Student: The target is L-dopachrome isomerase from the Terrabacteria group, with this sequence: MPVIHTHVSVKTTKEQREALKSIYGQAITAVPGKSESWLMCPFEDEMPIYFAGDDAPAAYIEVNVFGNKVDRSAWEKLTAEIMQGLHDVLGINEDRTYIRYTATLDWGWNGSNF

The starting minibinder is: SLTVEEYKEMIKGMTAKEVARAITSLHAKMKARTITPDDEVHLQAFVQSDDGDSAAPAMLILRLLDEQRQ

Backbone model:
């Protein structure tokens, strides 16, 4: 069960969100045992973001997975693919994108905890 | 009625939406107490599939079934 939560300071269209959703669906397979089957992709656009005091276009991405450990090589692949997608689809530069990674065993779904 | 191996092969051909719908339907059957022996074979196939992300919700359903039966 993965979540890729996108926060961007630009407006997004449905077409752009669909493109990113597809990129994220392919990218999440870098994490062993993860696939688009359980992927949740929240989008928050038009969020004011200041980075180094500057409000030029920026992105803050949270990647949360159910699990206890993910190899750094999987996170490195996700960073490359997510940042390429944000640049190609939204025009947001990689040097203004943060990605935060979390793995936890504390996960609820459908009225129960795992 | 399919075997675990037959269900595992079917799972390989399923889309992301089909997988999520199938497991969600099995969860609903568990809550309604309408799980059949074939449904349990299907759950076991998800547990054993190479799609490890589907294994966790399938194991959850099997655990909840066991609790219902105790």
């Amino acid at each position: 069960m993965p979540v890729i939560h996108t926060h961007v300071s630009v407006k997004t269209t449905k077409e752009q969100r669909e493109a990113l959703k597809s990129i994220y669906g392919q990218a999440i397979t870098a994490v062993p045992g993860k696939s688009e089957s359980w992927l949740m992709c929240p989008f928050e656009d038009e969020m004011p973001i200041y980075f180094a005091g500057d409000d030029a276009p920026a992105a803050y991405i949270e990647v949360n997975v159910f699990g206890n450990k993910v190899d750094r090589s999987a996170w490195e692949k996700l960073t490359a693919e997510i940042m390429q997608g944000l640049h190609d689809v939204l025009g947001i530069n990689e040097d203004r994108t943060y990605i935060r990674y979390t793995a936890t065993l504390d996960w609820g779904w459908n009225g129960s905890n795992f | 009625s399919l075997t675990v191996e037959e269900y595992k092969e079917m799972i390989k051909g399923m889309t992301a939406k089909e997988v999520a719908r199938a497991i969600t339907s099995l969860h609903a059957k568990m809550k309604a107490r309408t799980i059949t022996p074939d449904d349990e074979v299907h759950l076991q196939a998800f547990v054993q599939s190479d799609d490890g992300d589907s294994a966790a919700p399938a194991m959850l359903i099997l655990r909840l079934l066991d609790e219902q039966r105790q």

Tutor: All structures and outcomes here come from comparing computer predictions of the interface, and none is measured.

Student: What does Ala20→Pro, in the binder's second helix, do?

Tutor: The mutant ranks better than the start and becomes the template, the design on which further edits are made. Ala20 only grazes the target's Ser37 and Trp38, whereas proline rests against both, so its compact ring probably fills a gap. Nearby, binder Ala16 trades its packing against target Ser37 for a backbone hydrogen bond to it.

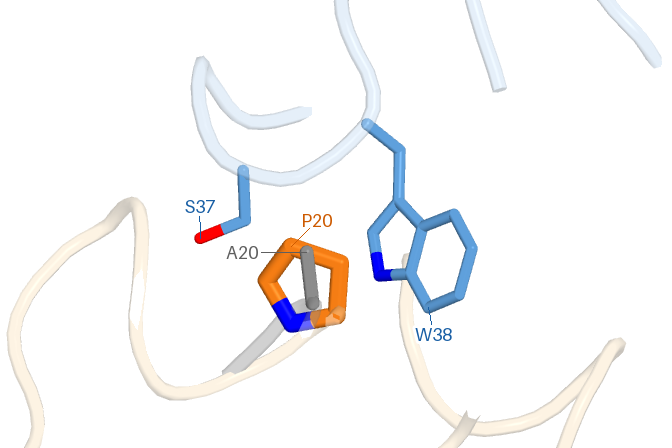
Ala20→Pro, with the old side chain in gray, the new one in orange, and target residues Ser37 and Trp38 in blue. Dashes in these pictures mark polar contacts in a single prediction; only those that persist from model to model count as bonds in the text.

Student: And Ile23→Tyr, a turn along the same helix?

Tutor: It ranks far worse, so isoleucine stays. Ile23 lies against the target's Trp38. The mutant cannot be placed reliably on the target, which leaves no new contacts to inspect, but a large ring may simply not fit here.

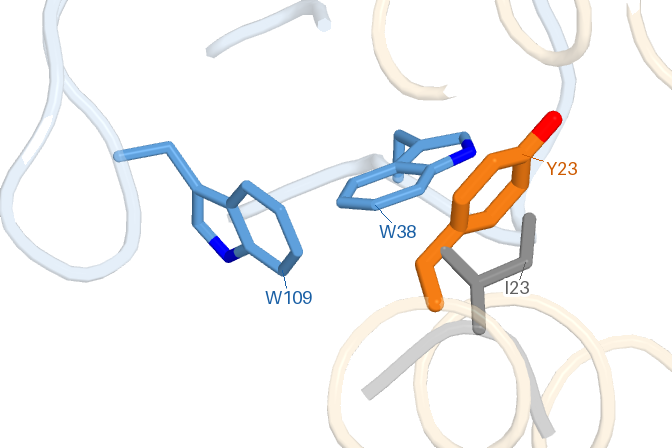
Ile23→Tyr beside the target's Trp38 and Trp109.

Student: How does Arg63→Tyr fare, in the binder's fourth helix?

Tutor: That edit is computed to be unfavorable and is dropped. Arg63 hydrogen-bonds to the backbone of the target's Asn113, while tyrosine finds no lasting partner. Arginine's long, flexible side chain presumably delivers a donor where a stiff ring cannot. Binder His27 also loses its contact with target Trp109.

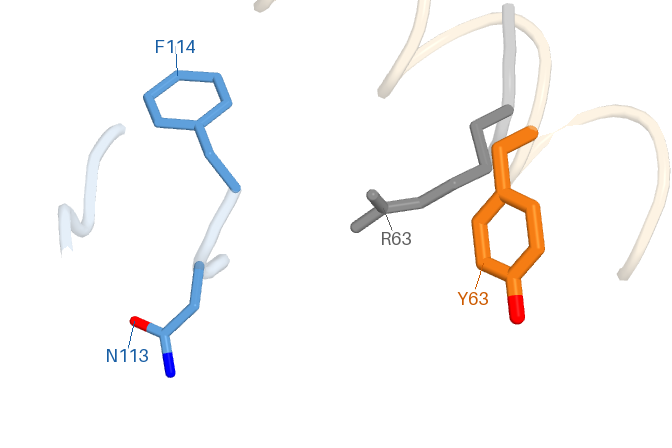
Arg63→Tyr with the target's Asn113 and Phe114.

Student: What about Val19→Leu, in the second helix?

Tutor: Leucine ranks worse, and the template keeps valine. Both side chains touch the target's Ser37 and nothing else changes, so the contacts do not explain the difference.

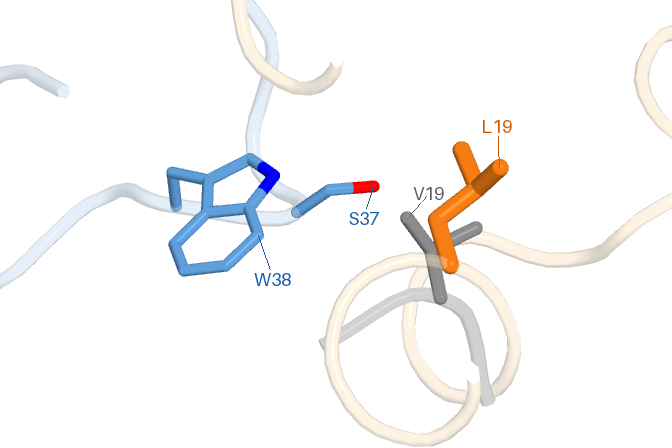
Val19→Leu near the target's Ser37 and Trp38.

Student: What happens with Asp51→Leu, in the loop before the fourth helix?

Tutor: The ranking is about the same, and the edit is not carried forward. In the template, Asp51 only brushes the target's Ser35, and leucine makes no consistent contact. There seems to be little to lose here, and nothing for a hydrophobic side chain to gain.

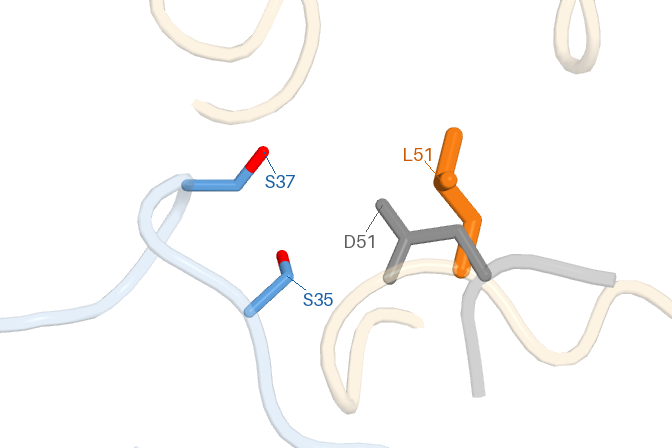
Asp51→Leu with the target's Ser35 and Ser37.

Student: And Ala56→Val, within the fourth helix?

Tutor: It comes out roughly level, so alanine remains. Either residue sits against the target's Phe66 and Phe114, and the extra bulk reaches no new partner. Among the shifts elsewhere, binder Pro57 gains contact with target Met1, while binder His27 loses its hydrogen bond to the backbone of target Asn110.

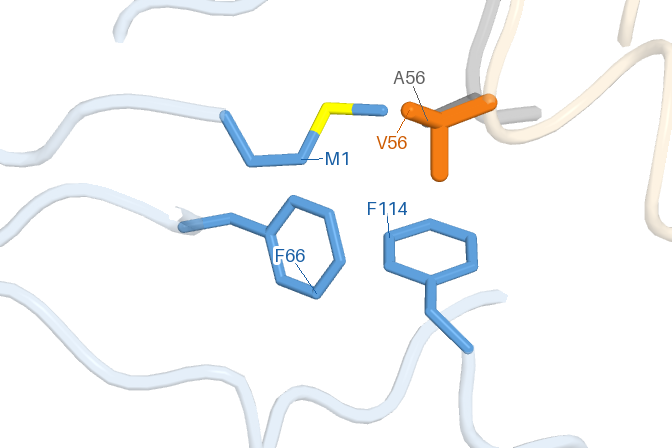
Ala56→Val among the target's Met1, Phe66 and Phe114.

Student: Next door in the binder, what does Pro57→Glu do?

Tutor: This edit is computed to be about neutral and is not kept. Pro57 nestles against the target's Trp38, Trp109 and Phe114. Glutamate retains those contacts and reaches target Met1, although binder Ala56 parts from target Phe66. Perhaps the benefit of a longer side chain is offset by the cost of putting a charge among nonpolar groups.

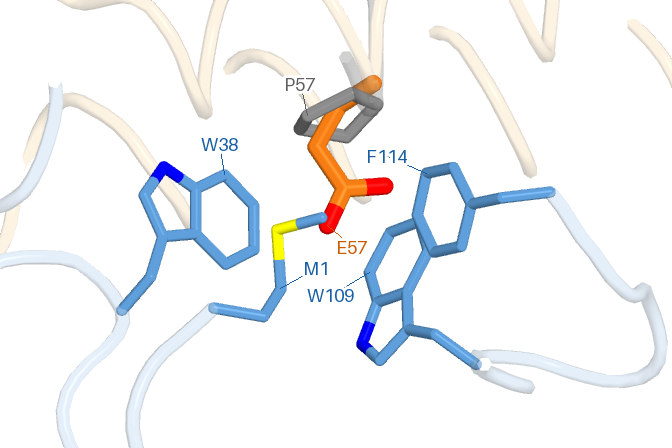
Pro57→Glu with the target's Met1, Trp38, Trp109 and Phe114.

Student: How about Ala16→Phe, in the loop before the second helix?

Tutor: The mutant ranks far better and is the new template, carrying both Phe16 and Pro20. Alanine offers just its backbone hydrogen bond to the target's Ser37. Phenylalanine keeps that bond and also lies against target Glu36 and Ser37. Even polar residues have carbon atoms and flat peptide groups that a ring can cover, which is the likely source of the gain.

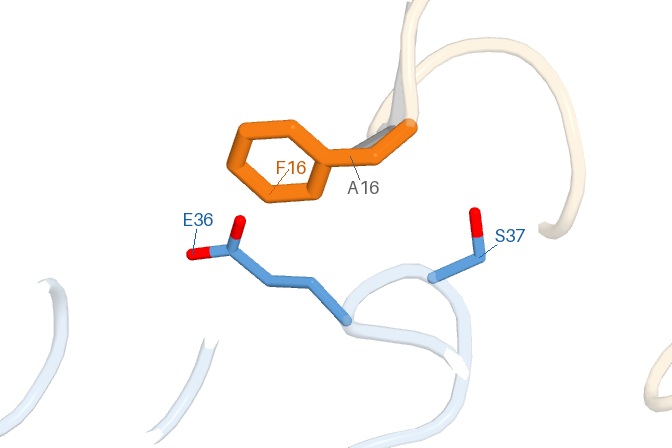
Ala16→Phe beside the target's Glu36 and Ser37.

Student: On that template, what does Ile23→Phe give?

Tutor: It is computed to be strongly unfavorable, so Ile23 stays. Phenylalanine keeps isoleucine's contact with the target's Trp38 and adds target Trp109, so the contacts alone would mislead. Since tyrosine also fares badly, I infer that this space suits a compact, branched side chain better than an aromatic ring.

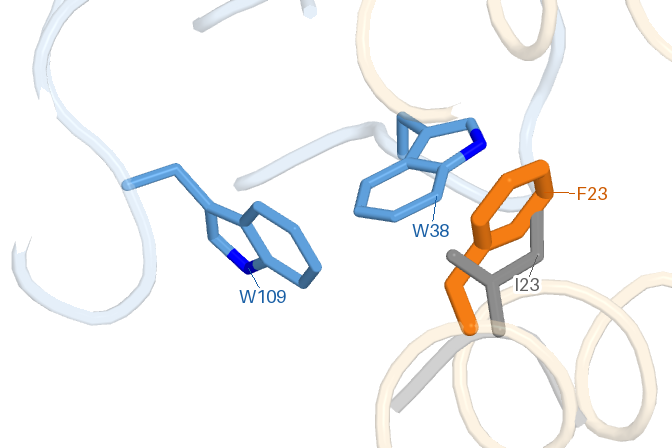
Ile23→Phe with the target's Trp38 and Trp109.

Student: What is the effect of Leu64→Glu, in the fourth helix?

Tutor: The mutant ranks worse and is set aside. Leu64 hardly meets the target's Ser112, whereas glutamate hydrogen-bonds to it. Meanwhile, binder Asp53 loses its bond to the backbone of target Ser35. The new bond may not repay that loss, or the cost of drawing a carboxylate away from water.

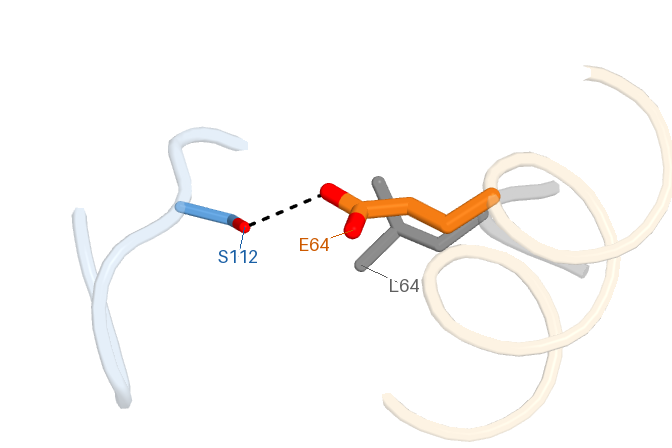
Leu64→Glu next to the target's Ser112.

Student: And Asp53→Phe, near the start of that helix?

Tutor: That ranks worse, and aspartate is retained. Asp53 forms a salt bridge with the target's Lys34 and hydrogen bonds to the target backbone at Met1, Gly33 and Ser35, the Gly33 bond coming from its own backbone. It also touches target Gly33, Lys34 and Trp38. Phenylalanine leans on target Gly33, Lys34 and Ser35 but makes none of those polar links. Packing apparently cannot replace a small acid matched to a positive charge and nearby donors.

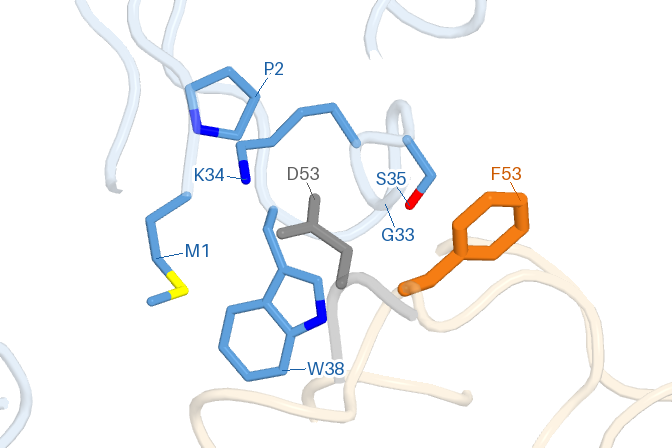
Asp53→Phe amid the target's Met1, Pro2, Gly33, Lys34, Ser35 and Trp38.

Student: Further along the helix, how does Leu60→Tyr do?

Tutor: It ranks far worse than the template, which keeps leucine. Leu60 fits against the target's Trp109, Ser112 and Phe114. Tyrosine touches and hydrogen-bonds to Ser112 but gives up both aromatic partners. Binder His27 also loses target Trp109 and its bond to the backbone of target Asn110. This looks like a poor exchange of hydrophobic packing for a polar contact.

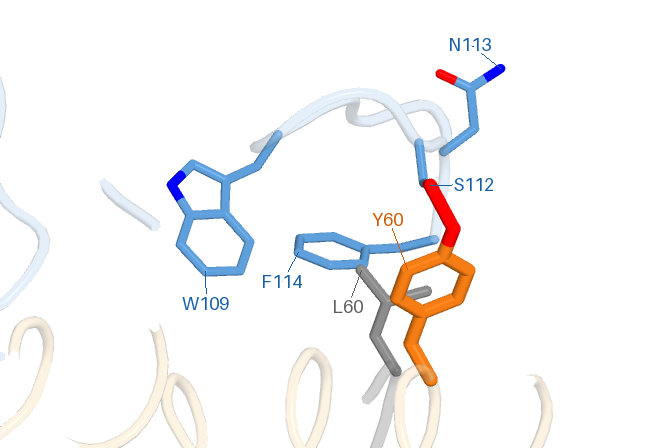
Leu60→Tyr with the target's Trp109, Ser112, Asn113 and Phe114.

Student: Back in the binder's loop, what about Phe16→His?

Tutor: Histidine is computed to be unfavorable, so Phe16 remains. It still touches the target's Glu36 and Ser37, but the backbone hydrogen bond to Ser37 is gone. A smaller, more polar ring may cover this surface less well and seat the loop differently.

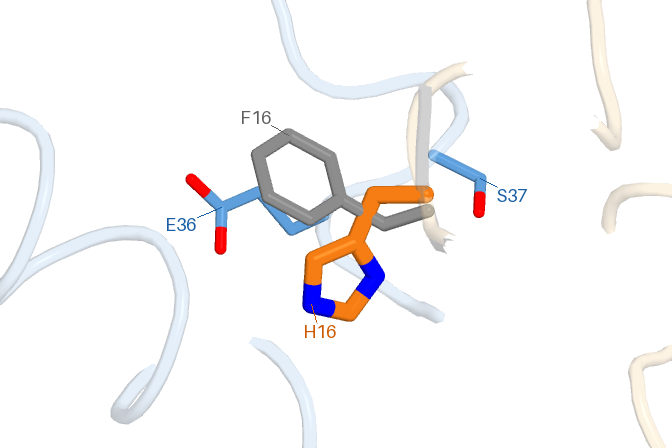
Phe16→His beside the target's Glu36 and Ser37.

Student: What does the charge reversal Arg63→Glu do?

Tutor: This mutant ranks worse and is not kept. The hydrogen bond to the backbone of the target's Asn113 disappears, with no stable contact in its place. A carboxylate cannot donate to a backbone carbonyl as arginine can. Tyrosine loses the same bond, and here no other contact changes, which suggests that the bond itself matters.

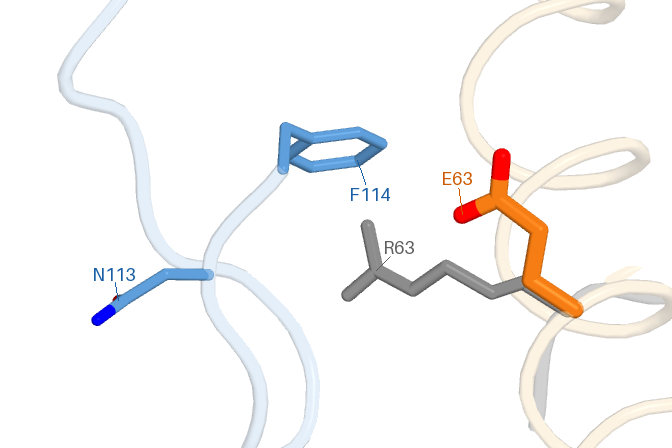
Arg63→Glu near the target's Asn113 and Phe114.

Student: How does Pro57→Ile turn out?

Tutor: The edit is computed to be favorable and joins Phe16 and Pro20 in the template. Isoleucine keeps proline's contacts with the target's Trp38, Trp109 and Phe114 and adds target Met1. Glutamate reaches the same residues without benefit, so the advantage plausibly lies in filling the space with a nonpolar side chain. Hydrogen bonds shift too: binder Asp51 gains one to target Ser35, while binder His27 and Asp53 lose theirs to the target backbone at Asn110 and Ser35, respectively.

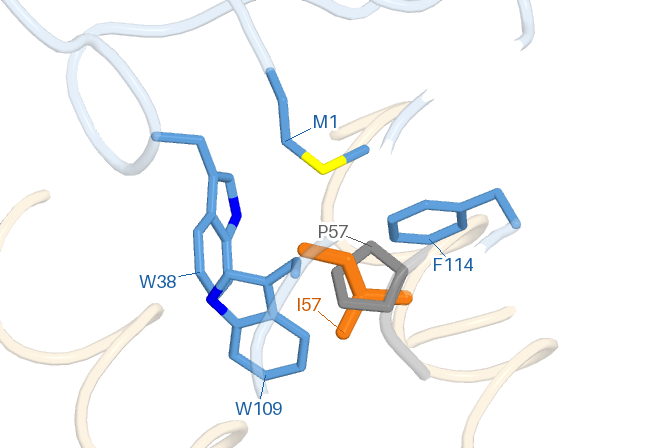
Pro57→Ile among the target's Met1, Trp38, Trp109 and Phe114.

Student: And Phe16→Tyr?

Tutor: The ranking is essentially unchanged, so the template keeps phenylalanine. Tyrosine preserves the packing against the target's Glu36 and Ser37 and the backbone bond to Ser37, and binder His27 regains its bond to the backbone of target Asn110. The six-membered ring seems to be what counts, with the hydroxyl merely tolerated.

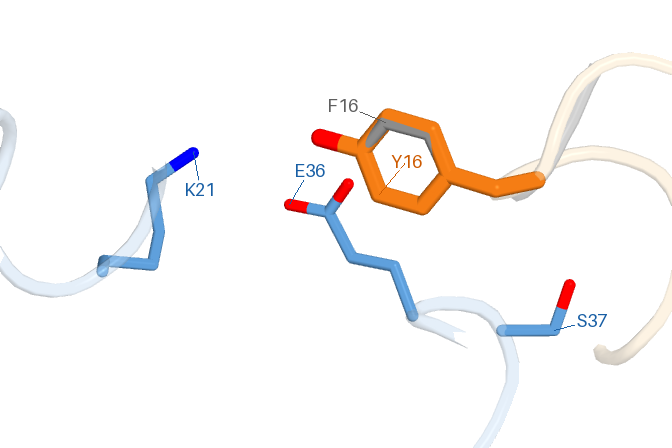
Phe16→Tyr with the target's Lys21, Glu36 and Ser37.

Student: Which design is best overall?

Tutor: The one combining Ala16→Phe, Ala20→Pro and Pro57→Ile. It ranks far better than the start, and its interface is predicted with confidence. Its sequence is: SLTVEEYKEMIKGMTFKEVPRAITSLHAKMKARTITPDDEVHLQAFVQSDDGDSAAIAMLILRLLDEQRQ

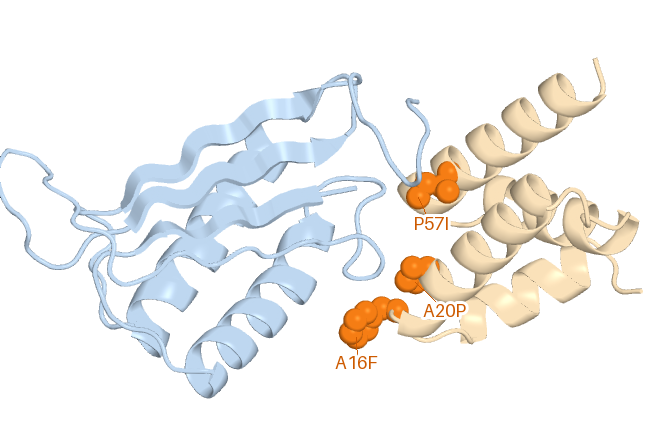
The whole final complex, with the target in pale blue, the binder in pale orange, and the side chains that differ from the start as orange spheres.

Student: So what does this target want from a binder?

Tutor: The predictions favor well-fitted nonpolar side chains against the target's loops. That means phenylalanine or tyrosine at binder position 16, over target Glu36 and Ser37, and proline at 20, against target Ser37 and Trp38. Branched aliphatic residues suit the target's aromatic patch: binder Ile23 meets Trp38, binder Ile57 spans Met1, Trp38, Trp109 and Phe114, and binder Leu60 covers Ser112 and Phe114.

They also favor keeping the binder's polar anchors, Asp53 for target Lys34 and the nearby backbone, and Arg63 for the backbone of target Asn113. Binder His27 contacts target Trp109 and Asn110, though no mutant tests it, while positions 51 and 56 tolerate the edits tried without gain.

The predictions weigh most heavily against aromatic rings at binder position 23 and tyrosine at 60. They also disfavor the tested replacements of the polar anchors, histidine at 16, leucine at 19 and glutamate at 64. An added contact or hydrogen bond appears to help only when the side chain's shape and polarity also suit the site.